# Nanobody substitutions against a Bacteroidota WbqC family protein

Target, WbqC family protein: MISSSIPFPPVAWWVYACKAQTVTFDIAEHYQKMSYRNRYYLAAPEGKLLMSLPLEQGRNQRVAVKEVRLSDRADWQGNHWKTIVSLYGRSPFFEYFEHQFRPLFEQKADRLHEWNIAGIRLVDQVLRLELSFAETEVYTKTYPDDITDLREQFKPQQDDPLAVTPYYQVFEDRTGFLPNCSVLDLLFCEGMHAREILKGF

Starting nanobody (numbered sequentially, not by an antibody scheme): DVQLVESGGGLVQPGGSLRLSCVASGFTLRLYNMGWVRQAPGKGLEWVSEINYLGNTNYADSVKGRFAISRDNAKNTLYLQMNRLKPEDTAVYYCARGEVETLDFDYAGQGTQVTVSS

Structure prediction before any mutation:
């Protein structure tokens, strides 16, 4: 499949990734604002909380994704990590994965796509999904129909293209099941069973 | 439907104060980064202030120390207290949802006019 680089993609994205087995990241595409390219959802007691990666100051006009830099203003990595600990610290499996994920939020990030792909590779590794990853060198507008092109299929303002079967969530007694959350929600709530959930579609 | 409705603008003398309100509907305001932008006559959008989901605030240099952003989560309402207003503050003020400092927002209101003149 072909996809944009996304920070901790929604659970549905991983269902597609497991089916395709090979994920090619389009880092040659132009960056698009108001997308999952710098955003992910977590499950909070009041509903879905939108986490955003701040970009380096500048307009980012028609810039290739591989050239987009993360801001070093404010401690966004520290804020994101504290928020994850607050929401998931009492989840069934957070303590088993904490030490593996914490470095992503402690080591200064520079480029957007590198941080996004590092997070994806780490989730692949901890869930033992055995995915293959590649990156584009040049932008291709249109792919053949036998290639799953997801670059425009996941948008934070819309439902994901695949409805995920509900799984356990920390605050489900208050909110009901919250769809379209990051894979982190699934991982910390279901642990290694997340692998079976992703492959069972 | 997501809606943002600004109010509280008007005509004020230099040195005066105004409080802008932004009522949010269709989403829970606390779960998002929010902010204010403005557009002076004949100019592009200018970032004014932001408040993140943690309640941390940030301001453009031109308004720092004079403006204060806040929110009331129970009323689902964002505020901008504007003190010691200057003619340069004359603009349409918009409430926005997203990474407002970099103008990376998905929703904004219709705006409220603030005019500072003698």
């Amino acid at each position: 499949m072909i996809s944009s680089s996304i920070p901790f993609p929604p659970v549905a994205w991983w269902v597609y990734a497991c089916k395709a087995q090979t994920v090619t990241f389009d880092i040659a595409e132009h960056y698009q604002k108001m997308s999952y390219r710098n955003r992910y959802y977590l499950a909070a007691p009041e509903g879905k909380l939108l986490m955003s990666l701040p970009l380096e100051q500048g307009r980012n006009q028609r810039v290739a994704v591989k050239e987009v830099r993360l801001s070093d203003r404010a401690d966004w990595q520290g804020n994101h990590w504290k928020t994850i600990v607050s929401l998931y610290g009492r989840s069934p499996f957070f303590e088993y994965f904490e030490h593996q994920f914490r470095p992503l939020f402690e080591q200064k990030a520079d480029r957007l796509h590198e941080w996004n792909i590092a997070g994806i590779r780490l989730v692949d590794q901890v869930l033992r999904l055995e995915l293959s990853f590649a990156e584009t060198e040049v932008y291709t507008k249109t792919y053949p129909d036998d290639i799953t092109d997801l670059r425009e299929q996941f948008k934070p303002q819309q439902d994901d293209p695949l409805a995920v079967t509900p799984y356990y969530q920390v605050f489900e007694d208050r909110t009901g099941f919250l769809p379209n959350c990051s894979v982190l929600d699934l991982l910390f709530c279901e642990g290694m069973h997340a692998r079976e959930i992703l492959k069972g579609f | 439907d997501v809606q943002l409705v600004e109010s509280g603008g008007g005509l004020v003398q230099p040195g005066g104060s105004l409080r802008l309100s932004c009522v949010a509907s269709g989403f829970t305001l606390r779960l998002y980064n929010m902010g204010w932008v403005r557009q002076a006559p004949g100019k592009g959008l200018e970032w004014v202030s932001e408040i993140n989901y943690l309640g941390n605030t940030n301001y453009a240099d031109s308004v720092k120390g004079r403006f204060a952003i806040s929110r009331d989560n129970a009323k689902n309402t964002l505020y901008l207290q504007m003190n010691r207003l200057k003619p340069e503050d004359t603009a349409v003020y918009y409430c926005a949802r997203g990474e407002v400092e970099t103008l990376d927002f998905d929703y904004a209101g219709q705006g409220t006019q603030v005019t500072v003149s003698s």

All structures and binding outcomes here were computed rather than measured.

## L54H

The L54H mutant ranked lower than the starting design. Binder Leu54 had rested against target Asn79, whereas histidine touched and hydrogen-bonded to Thr83, a turn along the same helix. Neighbouring binder Tyr53 traded its hydrogen bonds to target Asn79 and Thr83 for one to Glu46, so the polar ring may have competed with it.

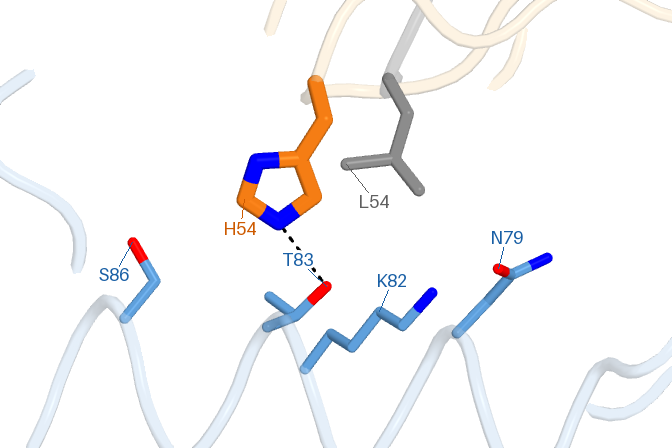
L54H, with the old side chain gray, the new one orange, and target Asn79, Lys82, Thr83 and Ser86 blue. Only one of the repeated predictions is pictured each time, with dashes for its possible hydrogen bonds; the text follows the consensus of the predictions, so the two can differ.

## D104E

Predicted binding was weaker with D104E. The longer acid kept the salt bridge to target Arg39 and reached target Tyr31 and Asn38, but its backbone no longer bonded to Arg39. The backbone hydrogen bond between binder Leu31 and target Leu50 also disappeared, suggesting that the extra length pushed the main chains out of alignment.

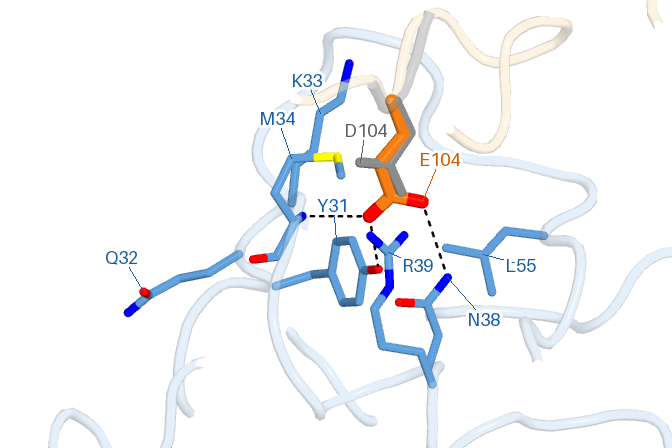
D104E among target Tyr31, Lys33, Met34, Asn38 and Arg39.

## Y53W+F105L

Y53W+F105L was a far poorer predicted binder. Tryptophan kept most of tyrosine's contacts and added target His80, but lacked its hydrogen bond to the target Asn79 backbone. Binder position 105 only grazed target Met34 with either residue, yet the flanking Asp104 and Asp106 lost hydrogen bonds. Either substitution could have been responsible.

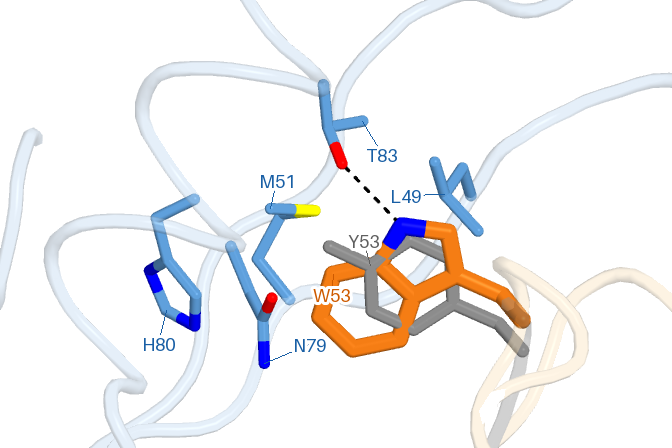
Y53W beside target Leu49, Met51, Asn79, His80 and Thr83.

## L31K+Y53D

Together, L31K+Y53D ranked far lower. Binder Leu31 had lain along target Glu46 to Leu49, and binder Tyr53 against target Leu49, Met51 and Thr83. Charged groups are costly to bury and may have suited these sites poorly, but the mutant could not be placed reliably on the target.

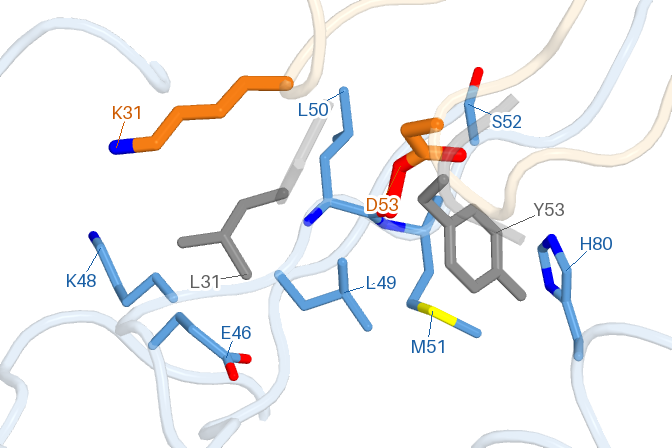
L31K+Y53D with target Glu46, Lys48, Leu49, Leu50 and Met51.

## L31H

L31H alone was predicted to bind much worse. No dependable binding orientation emerged, so histidine's contacts are unknown. Leucine's compact aliphatic side chain probably helped seat its backbone against target Leu50 in a way the polar ring could not.

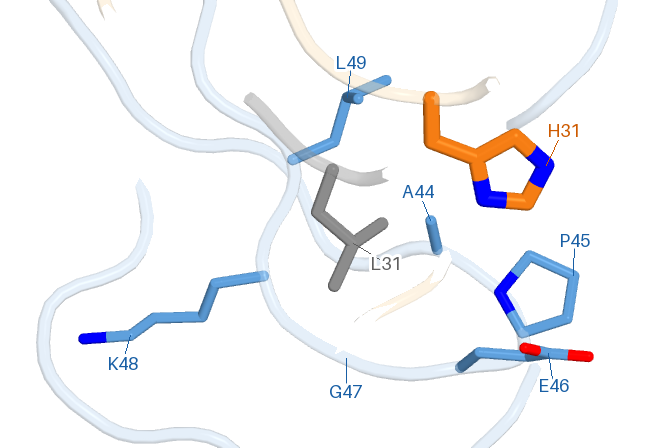
L31H near target Ala44 through Leu49.

## Y32H+N33P

Y32H+N33P ranked higher and became the working design. Binder Tyr32 had packed against target Leu50, which histidine only brushed. Proline lightly touched target Leu50 and Ser52, where asparagine had skimmed Ser52.

The nanobody shifted, and its Tyr53 left target Met51 and Asn79 for Ala44 and Glu46, hydrogen-bonding to the latter. Proline may have stiffened the loop, or the smaller ring may have let it settle, but neither substitution was tested alone.

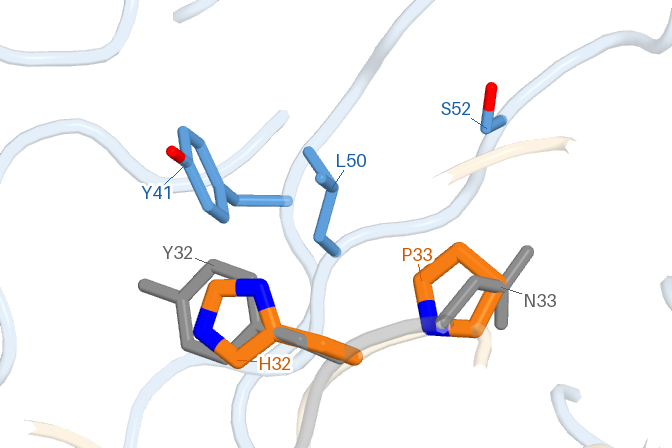
Y32H+N33P with target Tyr41, Leu50 and Ser52.

## Y53R+T102N

Against the new working design, Y53R+T102N was predicted to destabilize the complex greatly. Arginine replaced tyrosine's contacts with target Ala44, Glu46, Leu49 and Leu87 with a hydrogen bond to Thr83. Binder Asn102 bonded to target Lys33 and Leu55, where threonine had made only glancing contacts.

The nanobody moved, breaking the salt bridge from its Arg30 to target Glu46. Lost aromatic packing is a plausible cause, though the substitutions cannot be separated.

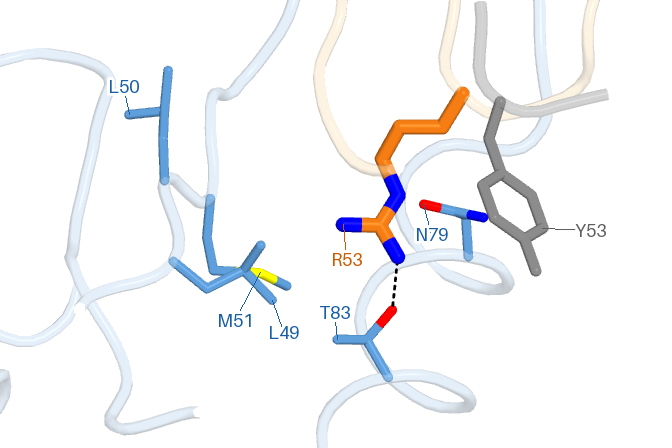
Y53R with target Leu49, Met51, Asn79 and Thr83, the earlier binder superimposed on the new pose.

## T102D

T102D made a much poorer predicted binder. Binder Thr102 had sat loosely by target Pro54, Leu55, Gln57 and Ser71, while aspartate bonded through its backbone to target Lys33. That contact does not explain the drop. Another negative charge in an already acidic binder loop may have been unfavorable.

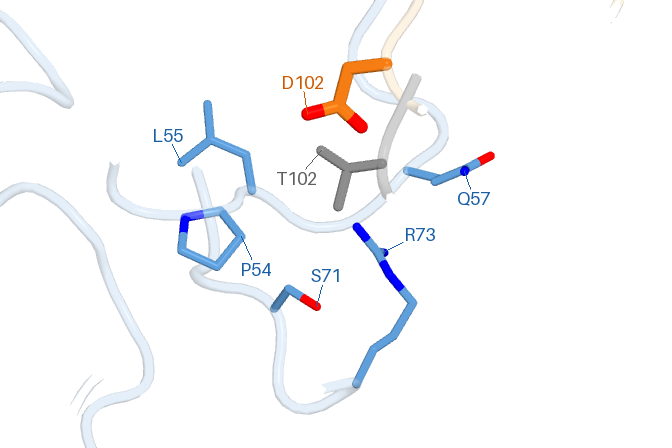
T102D near target Pro54, Leu55, Gln57, Ser71 and Arg73.

## L31F

With L31F, predicted binding was far weaker. Leucine's packing along target Glu46 to Leu49 gave way to an uncertain placement of the whole nanobody. Phenylalanine is also hydrophobic, so this site apparently depended on size or shape as well.

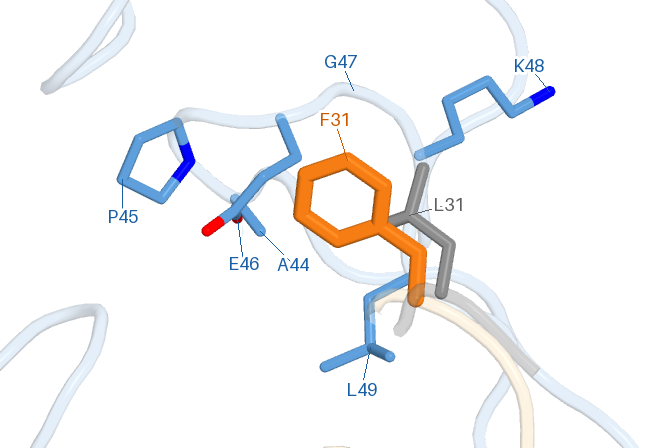
L31F superimposed on the earlier design's pose, beside target Ala44 through Leu49.

## L31I+E99D

The L31I+E99D mutant ranked far below the working design. Isoleucine branches closer to the backbone than leucine, which may have disturbed the pairing with target Leu50. Aspartate shortened binder Glu99, which had hydrogen-bonded to target Ser52 and touched Pro54. With no trustworthy structure, the cause remained unresolved.

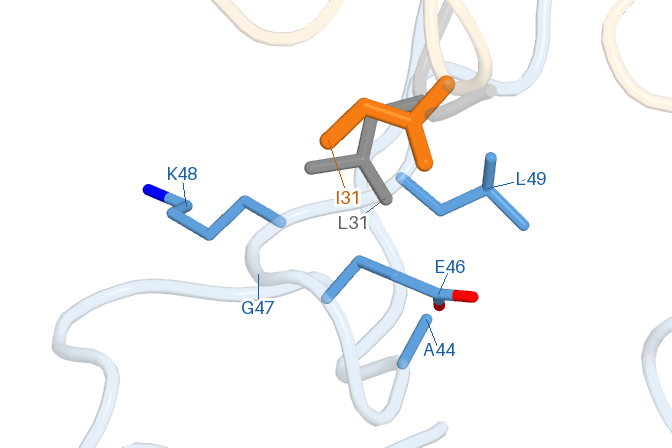
L31I with target Ala44, Glu46, Gly47, Lys48 and Leu49.

## L54A

L54A was predicted to bind far worse. In the working design, binder Leu54 lay against Lys82 and Thr83 on the target helix, whereas alanine made no lasting contact. The nanobody shifted, and its Tyr53 swung from target Ala44 and Glu46 back toward Met51 and Asn79. Leucine's bulk seems to have braced the binder against the helix.

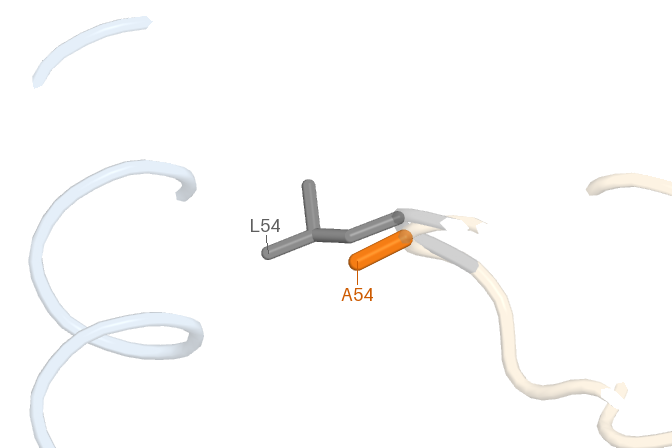
L54A, with the earlier binder superimposed on the new pose and no target residue near enough to draw.

## T102S

T102S was a better predicted binder and was carried into the working design. Threonine had only skimmed target Leu55, but serine packed against it and hydrogen-bonded to its backbone. Binder Asp61 gained a salt bridge to target Arg73, while binder Pro33 and Glu99 settled onto target Leu50 and Leu53, respectively. Removing the methyl group probably let the hydroxyl approach the target loop.

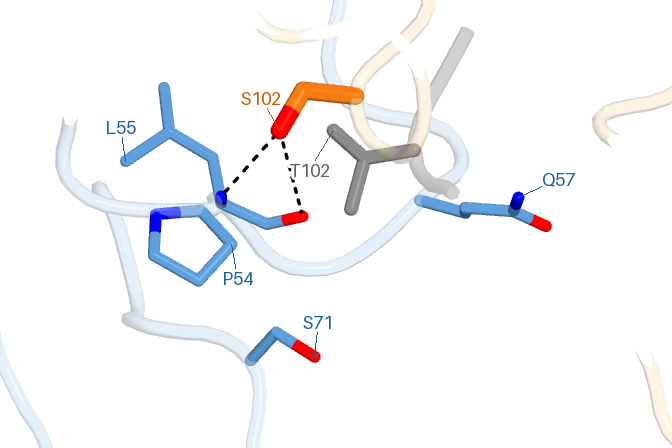
T102S beside target Pro54, Leu55, Gln57 and Ser71.

## L54T+N58W

Predicted binding became much weaker with L54T+N58W. Threonine gave up leucine's packing against target Lys82 and Thr83 and scarcely reached the helix. Tryptophan pressed against target Arg73 and Ala74, which asparagine had only brushed, but binder Trp47 lost its contact with Arg73. The resemblance to L54A points to lost helix packing, although tryptophan may have contributed.

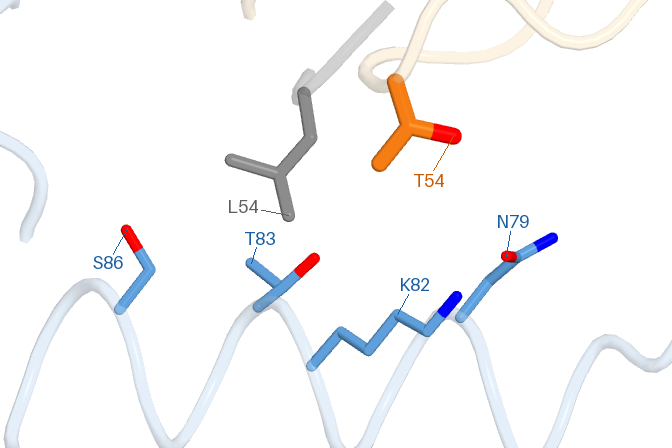
L54T near target Asn79, Lys82, Thr83 and Ser86.

## R30N+N58I

R30N+N58I left predicted binding essentially unchanged and was not kept. At binder position 30, a hydrogen bond to target Glu46 replaced the salt bridge, while binder Ile58 only grazed target Ala74. A neutral polar partner may be enough for Glu46, unless the two substitutions offset each other.

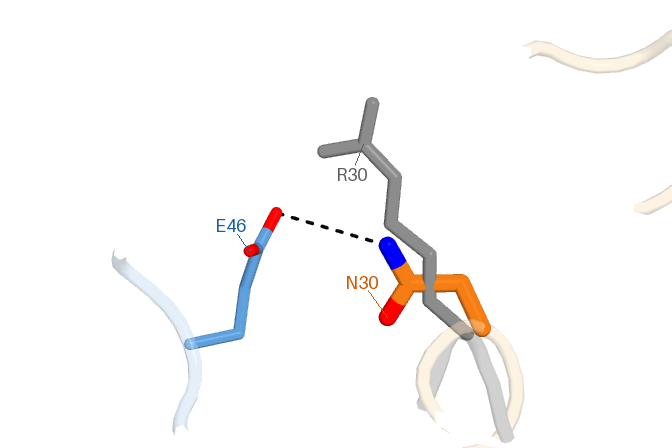
R30N with target Glu46.

## N52G

N52G was predicted to stabilize the complex and joined the working design. Binder Asn52 had only just reached target Asn79, and glycine made no persistent contact, so the contacts leave the gain unexplained. Glycine's backbone freedom may have eased the binder loop carrying Tyr53 and Leu54.

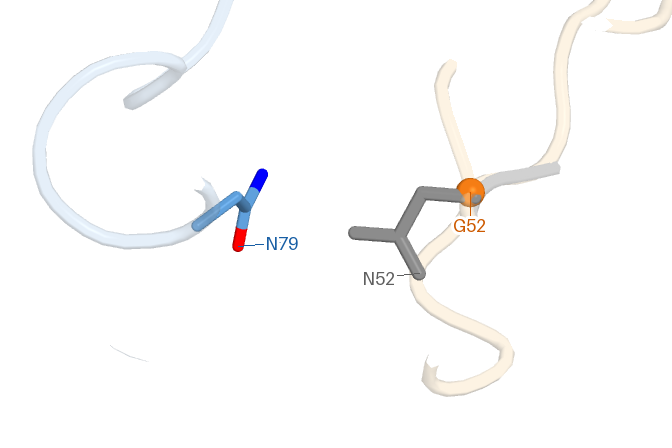
N52G with target Asn79.

## Y32H+N33P+N52G+T102S

The best design overall combined Y32H+N33P+N52G+T102S. It ranked far higher than the start, and its interface was predicted with confidence.

Final sequence: DVQLVESGGGLVQPGGSLRLSCVASGFTLRLHPMGWVRQAPGKGLEWVSEIGYLGNTNYADSVKGRFAISRDNAKNTLYLQMNRLKPEDTAVYYCARGEVESLDFDYAGQGTQVTVSS

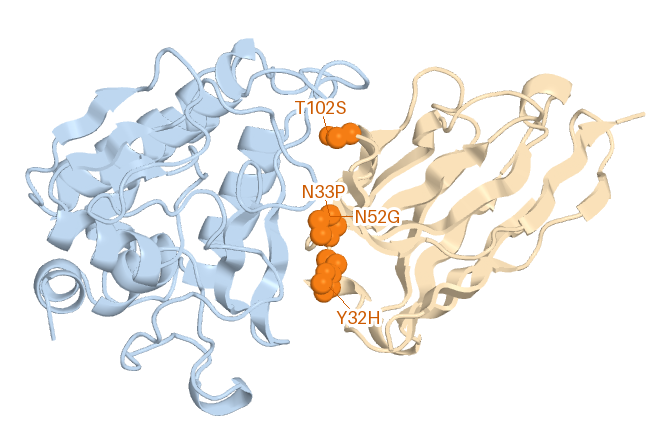
The final complex, with the target pale blue, the binder pale orange and the substituted side chains as orange spheres.

## What this target wants from a binder

The predictions favor well-fitted hydrophobic side chains at binder positions 31, 53 and 54. Leu31 lies along target Glu46 to Leu49 and pairs its backbone with Leu50. Tyr53 offers a ring to target Ala44, Leu49 and Leu87 and a hydrogen bond to Glu46. Leu54 covers Lys82, Thr83 and Ser86 on the target helix.

Around these, the modelled interface is largely polar. Binder Asp104 meets target Arg39, with aspartate preferred to glutamate, and binder Asp61 and Glu101 pair with target Arg73. Binder Glu99 and Asp106 hydrogen-bond to target Ser52 and Gln157, respectively. A small hydroxyl side chain at binder position 102 suits the backbone of target Leu55. Binder Gly52 and the His32–Pro33 pair are also favored despite modest direct contact, possibly through loop shape.

On the binder, the predictions argue against histidine or phenylalanine at 31, alanine or histidine at 54, and aspartate at 102. Every replacement of Tyr53 also ranked far lower, though always alongside a second substitution.